A methionine, flanked by other nonpolar side chains on one helix, marked the site addressed on the target, a phage gp6-like head-tail connector protein from bacteria. Beside it ran another helix, on which a leucine and an isoleucine lay among charged residues. All structures and binding outcomes described here were computed, and none was measured at the bench.

Target sequence: MVKTATHITEVVEDDLLEKWIKTGRRHAEAFQKRAYITQVLELSLDTWPSMPFEIPRPPLQQVDSIKYYDVDDVEYTLDLNTIIQVDTASDPGRIGLKNLQTLPTTTLRSMAAVKIRFTAGYGSAETDIPEDVQDAIMLYVTWRNENRAAEDSLPEHVKNLLRPNRV

Starting minibinder, 69 residues: MKSEEEKRKEYQKQAKKILKRKLKRVKEKMKKEGLSEEERERLRKIKRYLYILLYGEVPDEDEDYDEDQ

The starting design met the site with two helices. Helix 1 covered that methionine, target Met138, together with Leu139 and Thr142, and further along it formed salt bridges to target Glu10, Glu13 and Asp14. Helix 2 lay against target Asp14, Leu17, Glu18 and Ile21 and reached Glu126, Thr127 and Ile137. Each candidate was made by mutating the reference, the best binder design up to that point, and was compared with it.

I52Y was predicted to impair binding severely. Binder Ile52, on helix 2, had rested against target Glu126 and Thr127. With tyrosine there, the binder could not be placed reliably, so no new contacts could be read. The larger, rigid ring may not have fitted the space that isoleucine occupied. The starting design stayed as the reference.

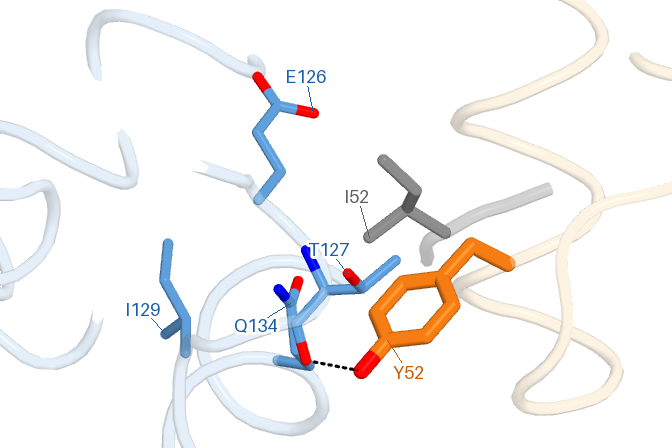
The I52Y mutation, with the old side chain in gray, the new one in orange, and target Glu126, Thr127, Ile129 and Gln134 in blue. Each close-up shows one of several predicted models, with close polar atoms joined by dashes; some don't hold up in repeat predictions, and the text doesn't count them.

With I18F, I52F and V58P together, predicted affinity decreased sharply. In the reference, binder Ile18 on helix 1 lay on target Thr142, binder Ile52 met target Glu126 and Thr127, and binder Val58, in a loop, grazed that same Thr127. The candidate gave no trustworthy complex and was dropped. A ring at position 52 was again a suspect, but the other mutations could also have contributed.

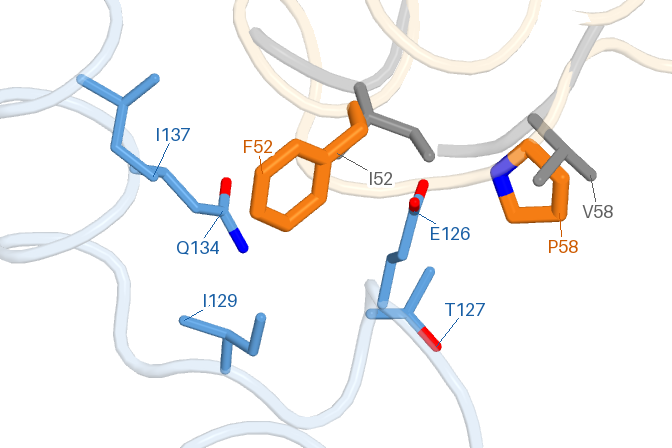
I52F and V58P on the binder, near target Glu126, Thr127, Gln134 and Ile137.

L19N made the design far less likely to bind, by the model, and was not kept. Binder Leu19 had packed from helix 1 against target Met138 and Thr142, whereas the asparagine candidate had no dependable placement. Asparagine is close to leucine in shape, but its amide needs hydrogen-bond partners, and burying it beside a methionine was probably costly.

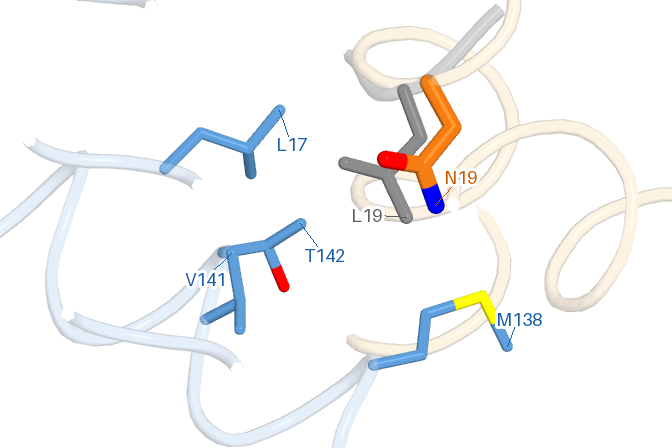
L19N, overlaid on the earlier design's pose, with target Leu17, Met138, Val141 and Thr142.

Y11F, K22R and K29L, all on helix 1, made the modelled interaction much weaker. Binder Tyr11 had touched target Leu139 and His157, binder Lys22 had paired with target Glu13, and binder Lys29 with target Glu10 and Asp14. The new complex was too uncertain to interpret. Removing the positive charge at position 29 from an acidic patch was a plausible cause, though it could not be separated from the other changes. The reference was unchanged.

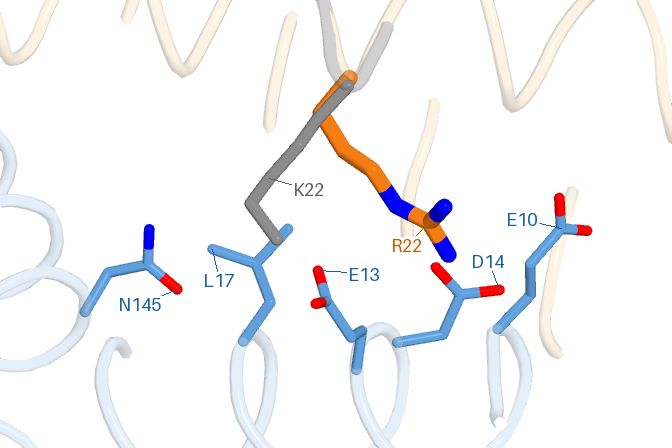
K22R, superimposed on the earlier design's pose, with target Glu10, Glu13, Asp14 and Leu17.

I46L was predicted to improve binding. On helix 2, binder Ile46 had contacted only target Asp14, while leucine also reached Leu17 and Glu18. Elsewhere, binder Lys22 settled onto target Leu17, and binder Tyr49 onto target Lys22. Moving the branch one carbon further from the backbone apparently let the same nonpolar volume spread along the target helix, and leucine also suits a helical backbone. This candidate became the reference.

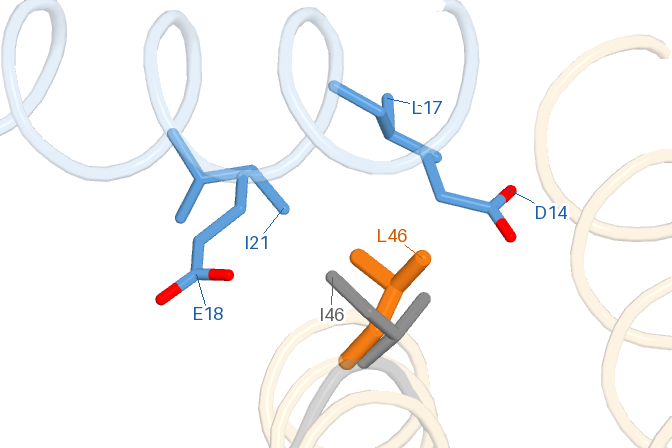
I46L on the binder, facing target Asp14, Leu17, Glu18 and Ile21.

I18L left predicted affinity about the same. The binder's new leucine kept the contact with target Thr142 and added Asn145, but neighbouring binder Leu19 lost its own contact with target Thr142. The gain and the loss may have cancelled. The reference retained isoleucine.

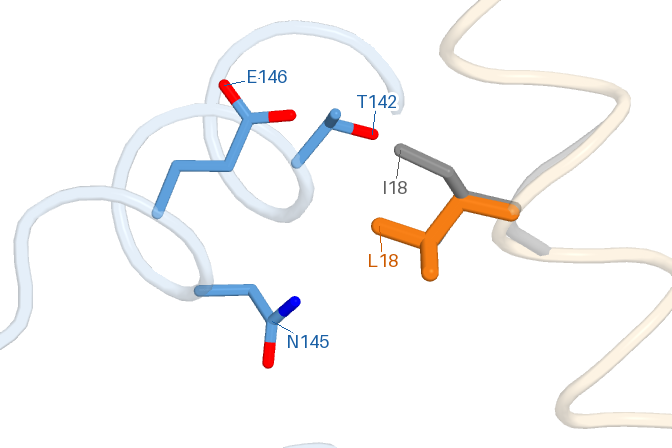
I18L beside target Thr142, Asn145 and Glu146.

With Y11R, the modelled interaction got stronger. In the current reference, binder Tyr11 leaned on target His157, and arginine did likewise, while adjacent binder Gln12 gained packing against target Asp135. A flexible, positively charged side chain may have suited this generally acidic target, but the arginine formed no salt bridge, and the contacts explained the gain only in part. Y11R was carried forward.

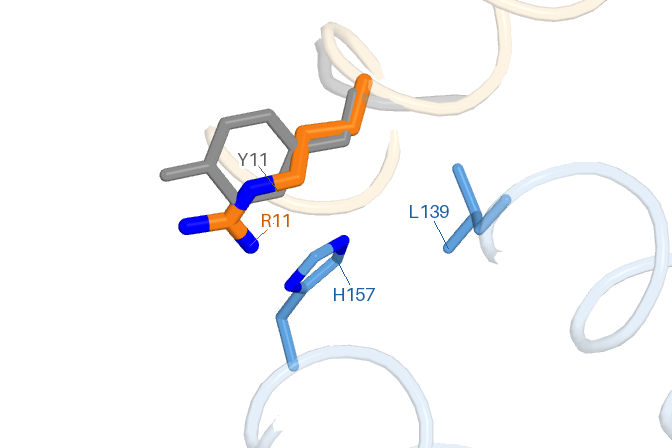
Y11R with target Leu139 and His157.

Predicted affinity increased with Q12M. Binder Gln12, on helix 1, had packed against target Asp135 and Leu139 and made a hydrogen bond to the backbone of that aspartate. Methionine gave up the bond and kept the packing. On helix 2, binder Tyr49 now reached target Glu126, and binder Leu53 reached target Met138. A flexible nonpolar chain next to target Leu139 seemed to be worth more than the hydrogen bond. The mutation joined the reference.

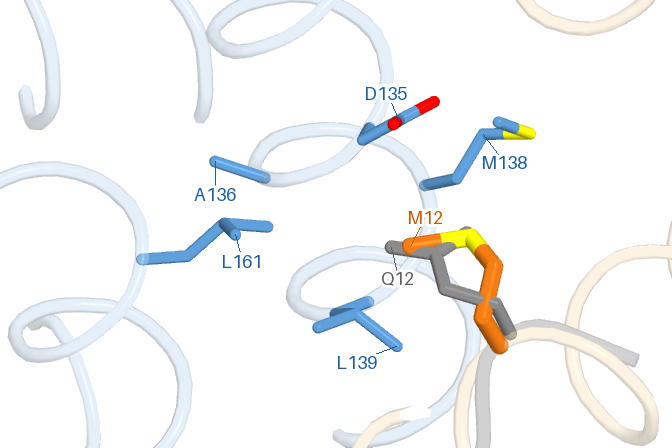
Q12M among target Asp135, Met138, Leu139 and Leu161.

The candidate carrying Q14K, I18L and L19F on helix 1 was more likely to bind, by the model. Binder Gln14 had had no lasting partner, whereas lysine formed a salt bridge with target Glu146. Binder position 18 stayed on target Thr142. Binder Phe19 held target Met138 and met Val141 in place of Thr142, and binder Met12 and Ala15 also closed onto the target methionine. Since I18L alone had been neutral in an earlier reference, the new charge pair or the fuller cover of the nonpolar patch seemed the likelier cause, though neither was tested alone. All three mutations were kept.

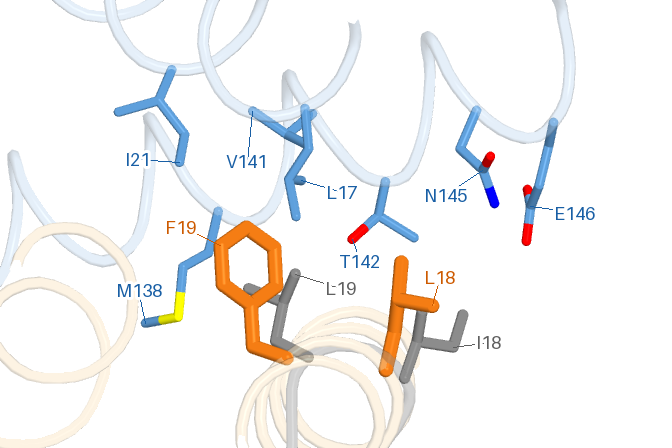
L19F and I18L, with target residues including Met138, Val141, Thr142 and Glu146.

L46Q caused a large decrease in predicted affinity. Binder Leu46 had spanned target Asp14, Leu17 and Glu18. Glutamine stayed on the aspartate and leucine, and even hydrogen-bonded to the aspartate's backbone, but lost the glutamate, while binder Tyr49 came away from target Lys22. Despite the acids around it, this spot appeared to prefer a nonpolar partner for target Leu17 and the carbon stems of its neighbours. Leucine was retained.

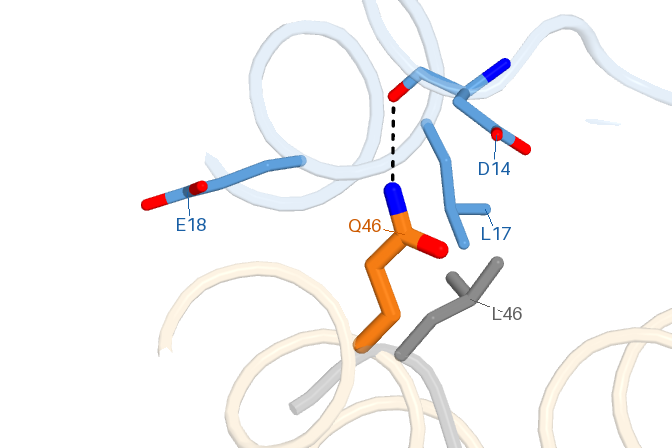
L46Q against target Asp14, Leu17 and Glu18.

R42K, L46G and Y49F, all on helix 2, were together predicted to impair binding greatly. Binder Arg42 had only brushed target Asp15, and lysine made a salt bridge to it. However, binder Gly46 kept none of the leucine's contacts, and binder Phe49 held target Ile21 and Glu126 while losing the tyrosine's contacts with target Glu18 and Lys22. Binder Met12 also left target Met138. Glycine probably opened a gap and loosened the helix, although the missing tyrosine hydroxyl may have mattered too. None of these mutations went forward.

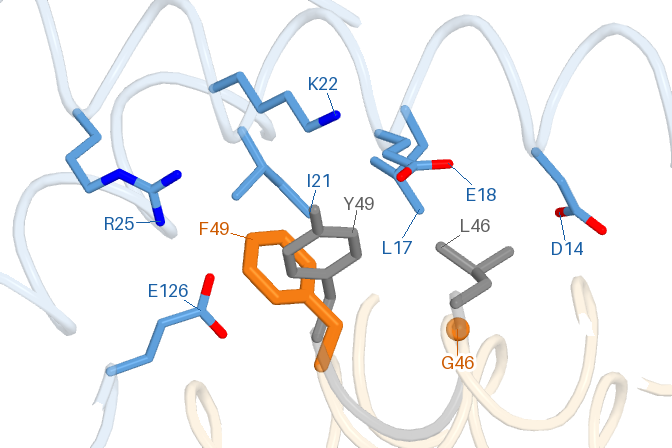
Y49F and L46G, with target Asp14, Leu17, Glu18, Ile21, Lys22 and Glu126.

The modelled interaction got much weaker with R42M, L46V and E57P. Binder Met42 traded a marginal contact with target Asp15 for packing on Val11 and Asp14, and binder Glu39 gained a hydrogen bond to target His7. Binder loop position 57 skimmed target Thr127 both before and after. Binder Val46, however, hardly reached the surface that leucine had covered. The shorter, beta-branched side chain was the most evident liability, though its effect was not isolated. The candidate was set aside.

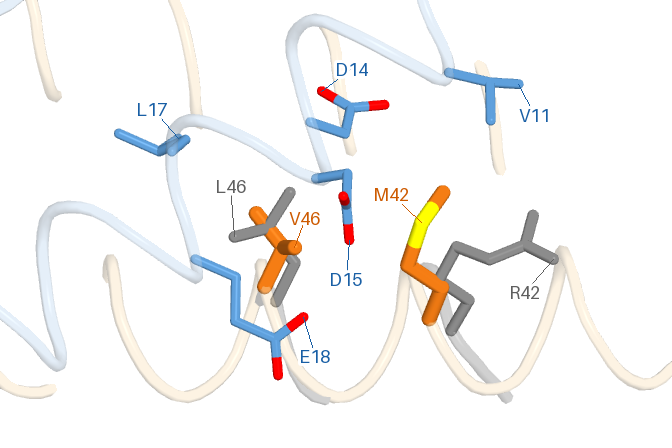
L46V and R42M opposite target Val11, Asp14, Asp15, Leu17 and Glu18.

R21I left the design about as likely to bind as before, by the model. Neither arginine nor isoleucine at this helix 1 position made a persistent contact with the target, which was consistent with the lack of effect. Binder Lys45 moved near the like-charged target Lys22 without an evident penalty. The mutation was not adopted.

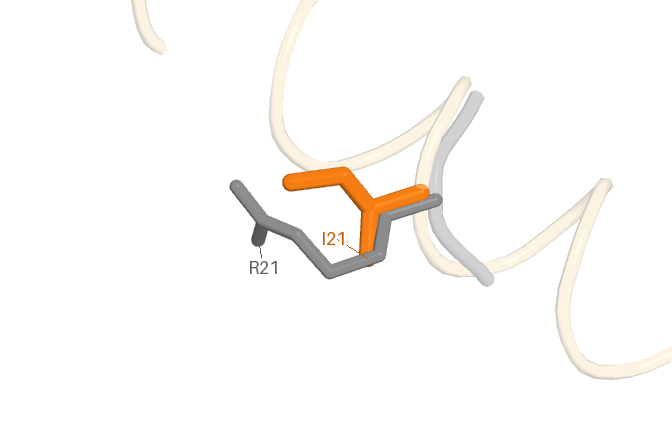
R21I on the binder, with no target residue near enough to be drawn.

For E39D, R42Q and L54I on helix 2, predicted affinity decreased steeply. Binder Glu39 had been in faint contact with target His7, and the shorter aspartate lost it. Binder Gln42 made a hydrogen bond to target Asp15, which arginine had merely grazed, and binder position 54 stayed at the fringe of target Met138. These small contact changes did not explain so large a loss. Less positive charge near an acidic surface, or a less stable helix, remained possibilities. The reference stood.

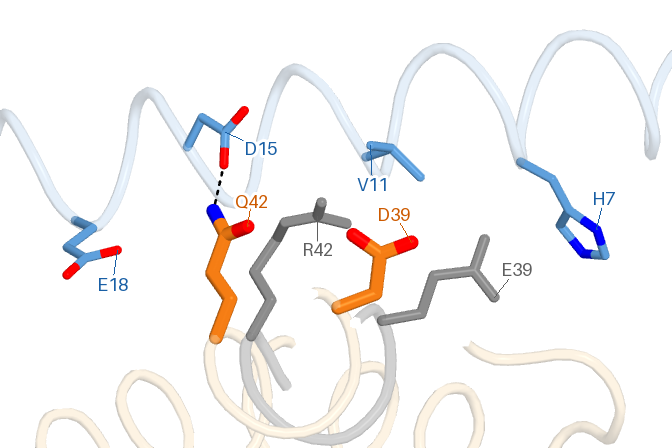
R42Q and E39D near target His7, Val11, Asp15 and Glu18.

M12H was predicted to impair binding. Histidine preserved the binder's packing against target Asp135 and Leu139 but lost the contact that methionine had made with target Met138. A rigid, more polar ring was presumably less able to follow this nonpolar surface, in line with the earlier preference for methionine over glutamine. Binder Met12 stayed.

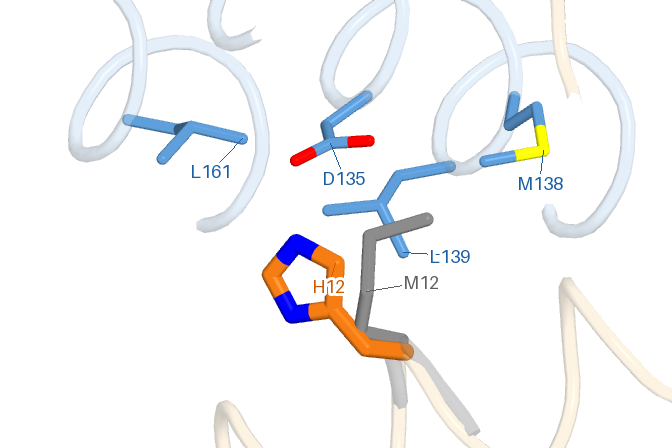
M12H with target Asp135, Met138, Leu139 and Leu161.

With R8Y, the modelled interaction was essentially unchanged. Binder Arg8, early in helix 1, had had no stable target partner, while tyrosine hydrogen-bonded to target Asp135 and lay against Leu139 and Leu161. Binder Lys45 also drew close to target Lys22. That repulsion or the loss of the arginine's charge might have offset the new contacts, but no cause was clear. The reference kept arginine.

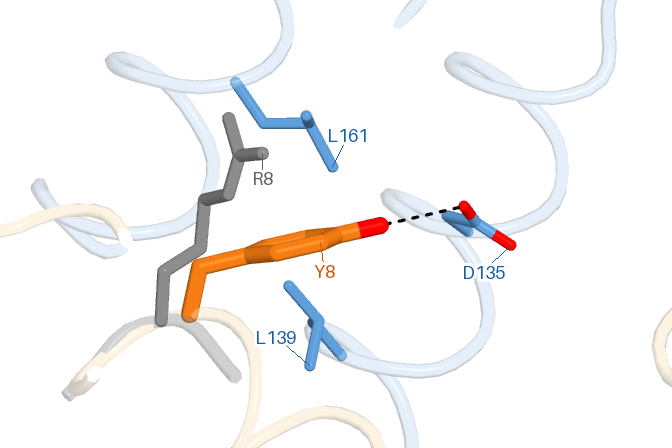
R8Y next to target Asp135, Leu139 and Leu161.

L46H made the design much less likely to bind, by the model. Histidine touched target Asp14 but lost the leucine's hold on target Leu17 and Glu18. Binder Lys45 picked up target Glu18, yet binder Lys22 slipped off target Leu17 and binder Met12 off target Met138. A flat, polar ring seemed a poor substitute for leucine, with effects that extended to the other binder helix. The mutation was discarded.

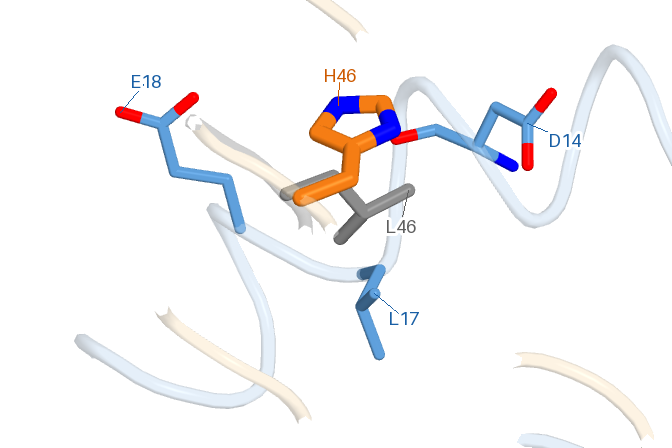
L46H facing target Asp14, Leu17 and Glu18.

The best design overall carried Y11R, Q12M, Q14K, I18L, L19F and I46L. Its predicted affinity was far higher than that of the starting design, and its interface was modelled with confidence.

Final minibinder sequence: MKSEEEKRKERMKKAKKLFKRKLKRVKEKMKKEGLSEEERERLRKLKRYLYILLYGEVPDEDEDYDEDQ

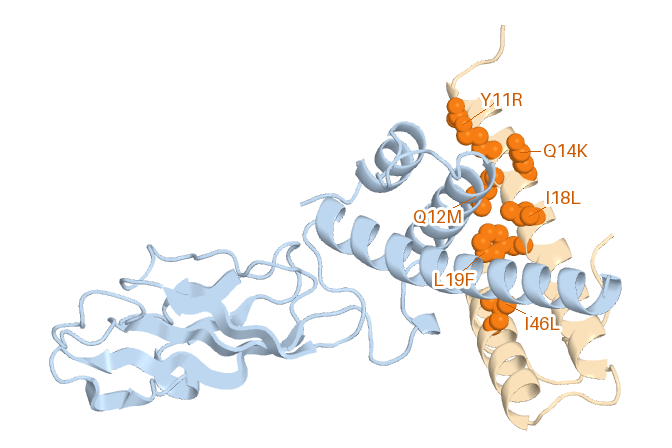
The whole final complex, with the target in pale blue, the binder in pale orange, and the side chains that differ from the start as orange spheres.

Taken together, the predictions favored nonpolar cover of two neighbouring target patches, with charged residues at the edges. Over target Met138, Leu139, Val141 and Thr142, helix 1 of the binder supplied a flexible Met12, a small Ala15, and nonpolar Leu18 and Phe19, with Lys16 alongside. Methionine was preferred to glutamine or histidine at position 12, either leucine or isoleucine served at 18, and phenylalanine at 19 was supported only as part of a combination. Over target Asp14, Leu17, Glu18 and Ile21, the clearest preference was for leucine at binder position 46, with binder Tyr49, Leu50 and Leu53 continuing the packed face and Ile52 extending it to target Glu126 and Thr127. At the rim, the favored design placed binder Arg11 on target His157 and paired binder Lys14 and Lys29 with target Glu146 and Asp14, respectively.

The predictions argued against polar side chains at binder positions 19 and 46 and against an aromatic ring at 52. Shrinking position 46 or removing the charge at 29 also looked unfavorable, although those changes were seen only alongside others. Extra hydrogen bonds or salt bridges did not make up for lost packing at position 46, so the predictions favored fitting the central nonpolar side chains closely before adding polar contacts around them.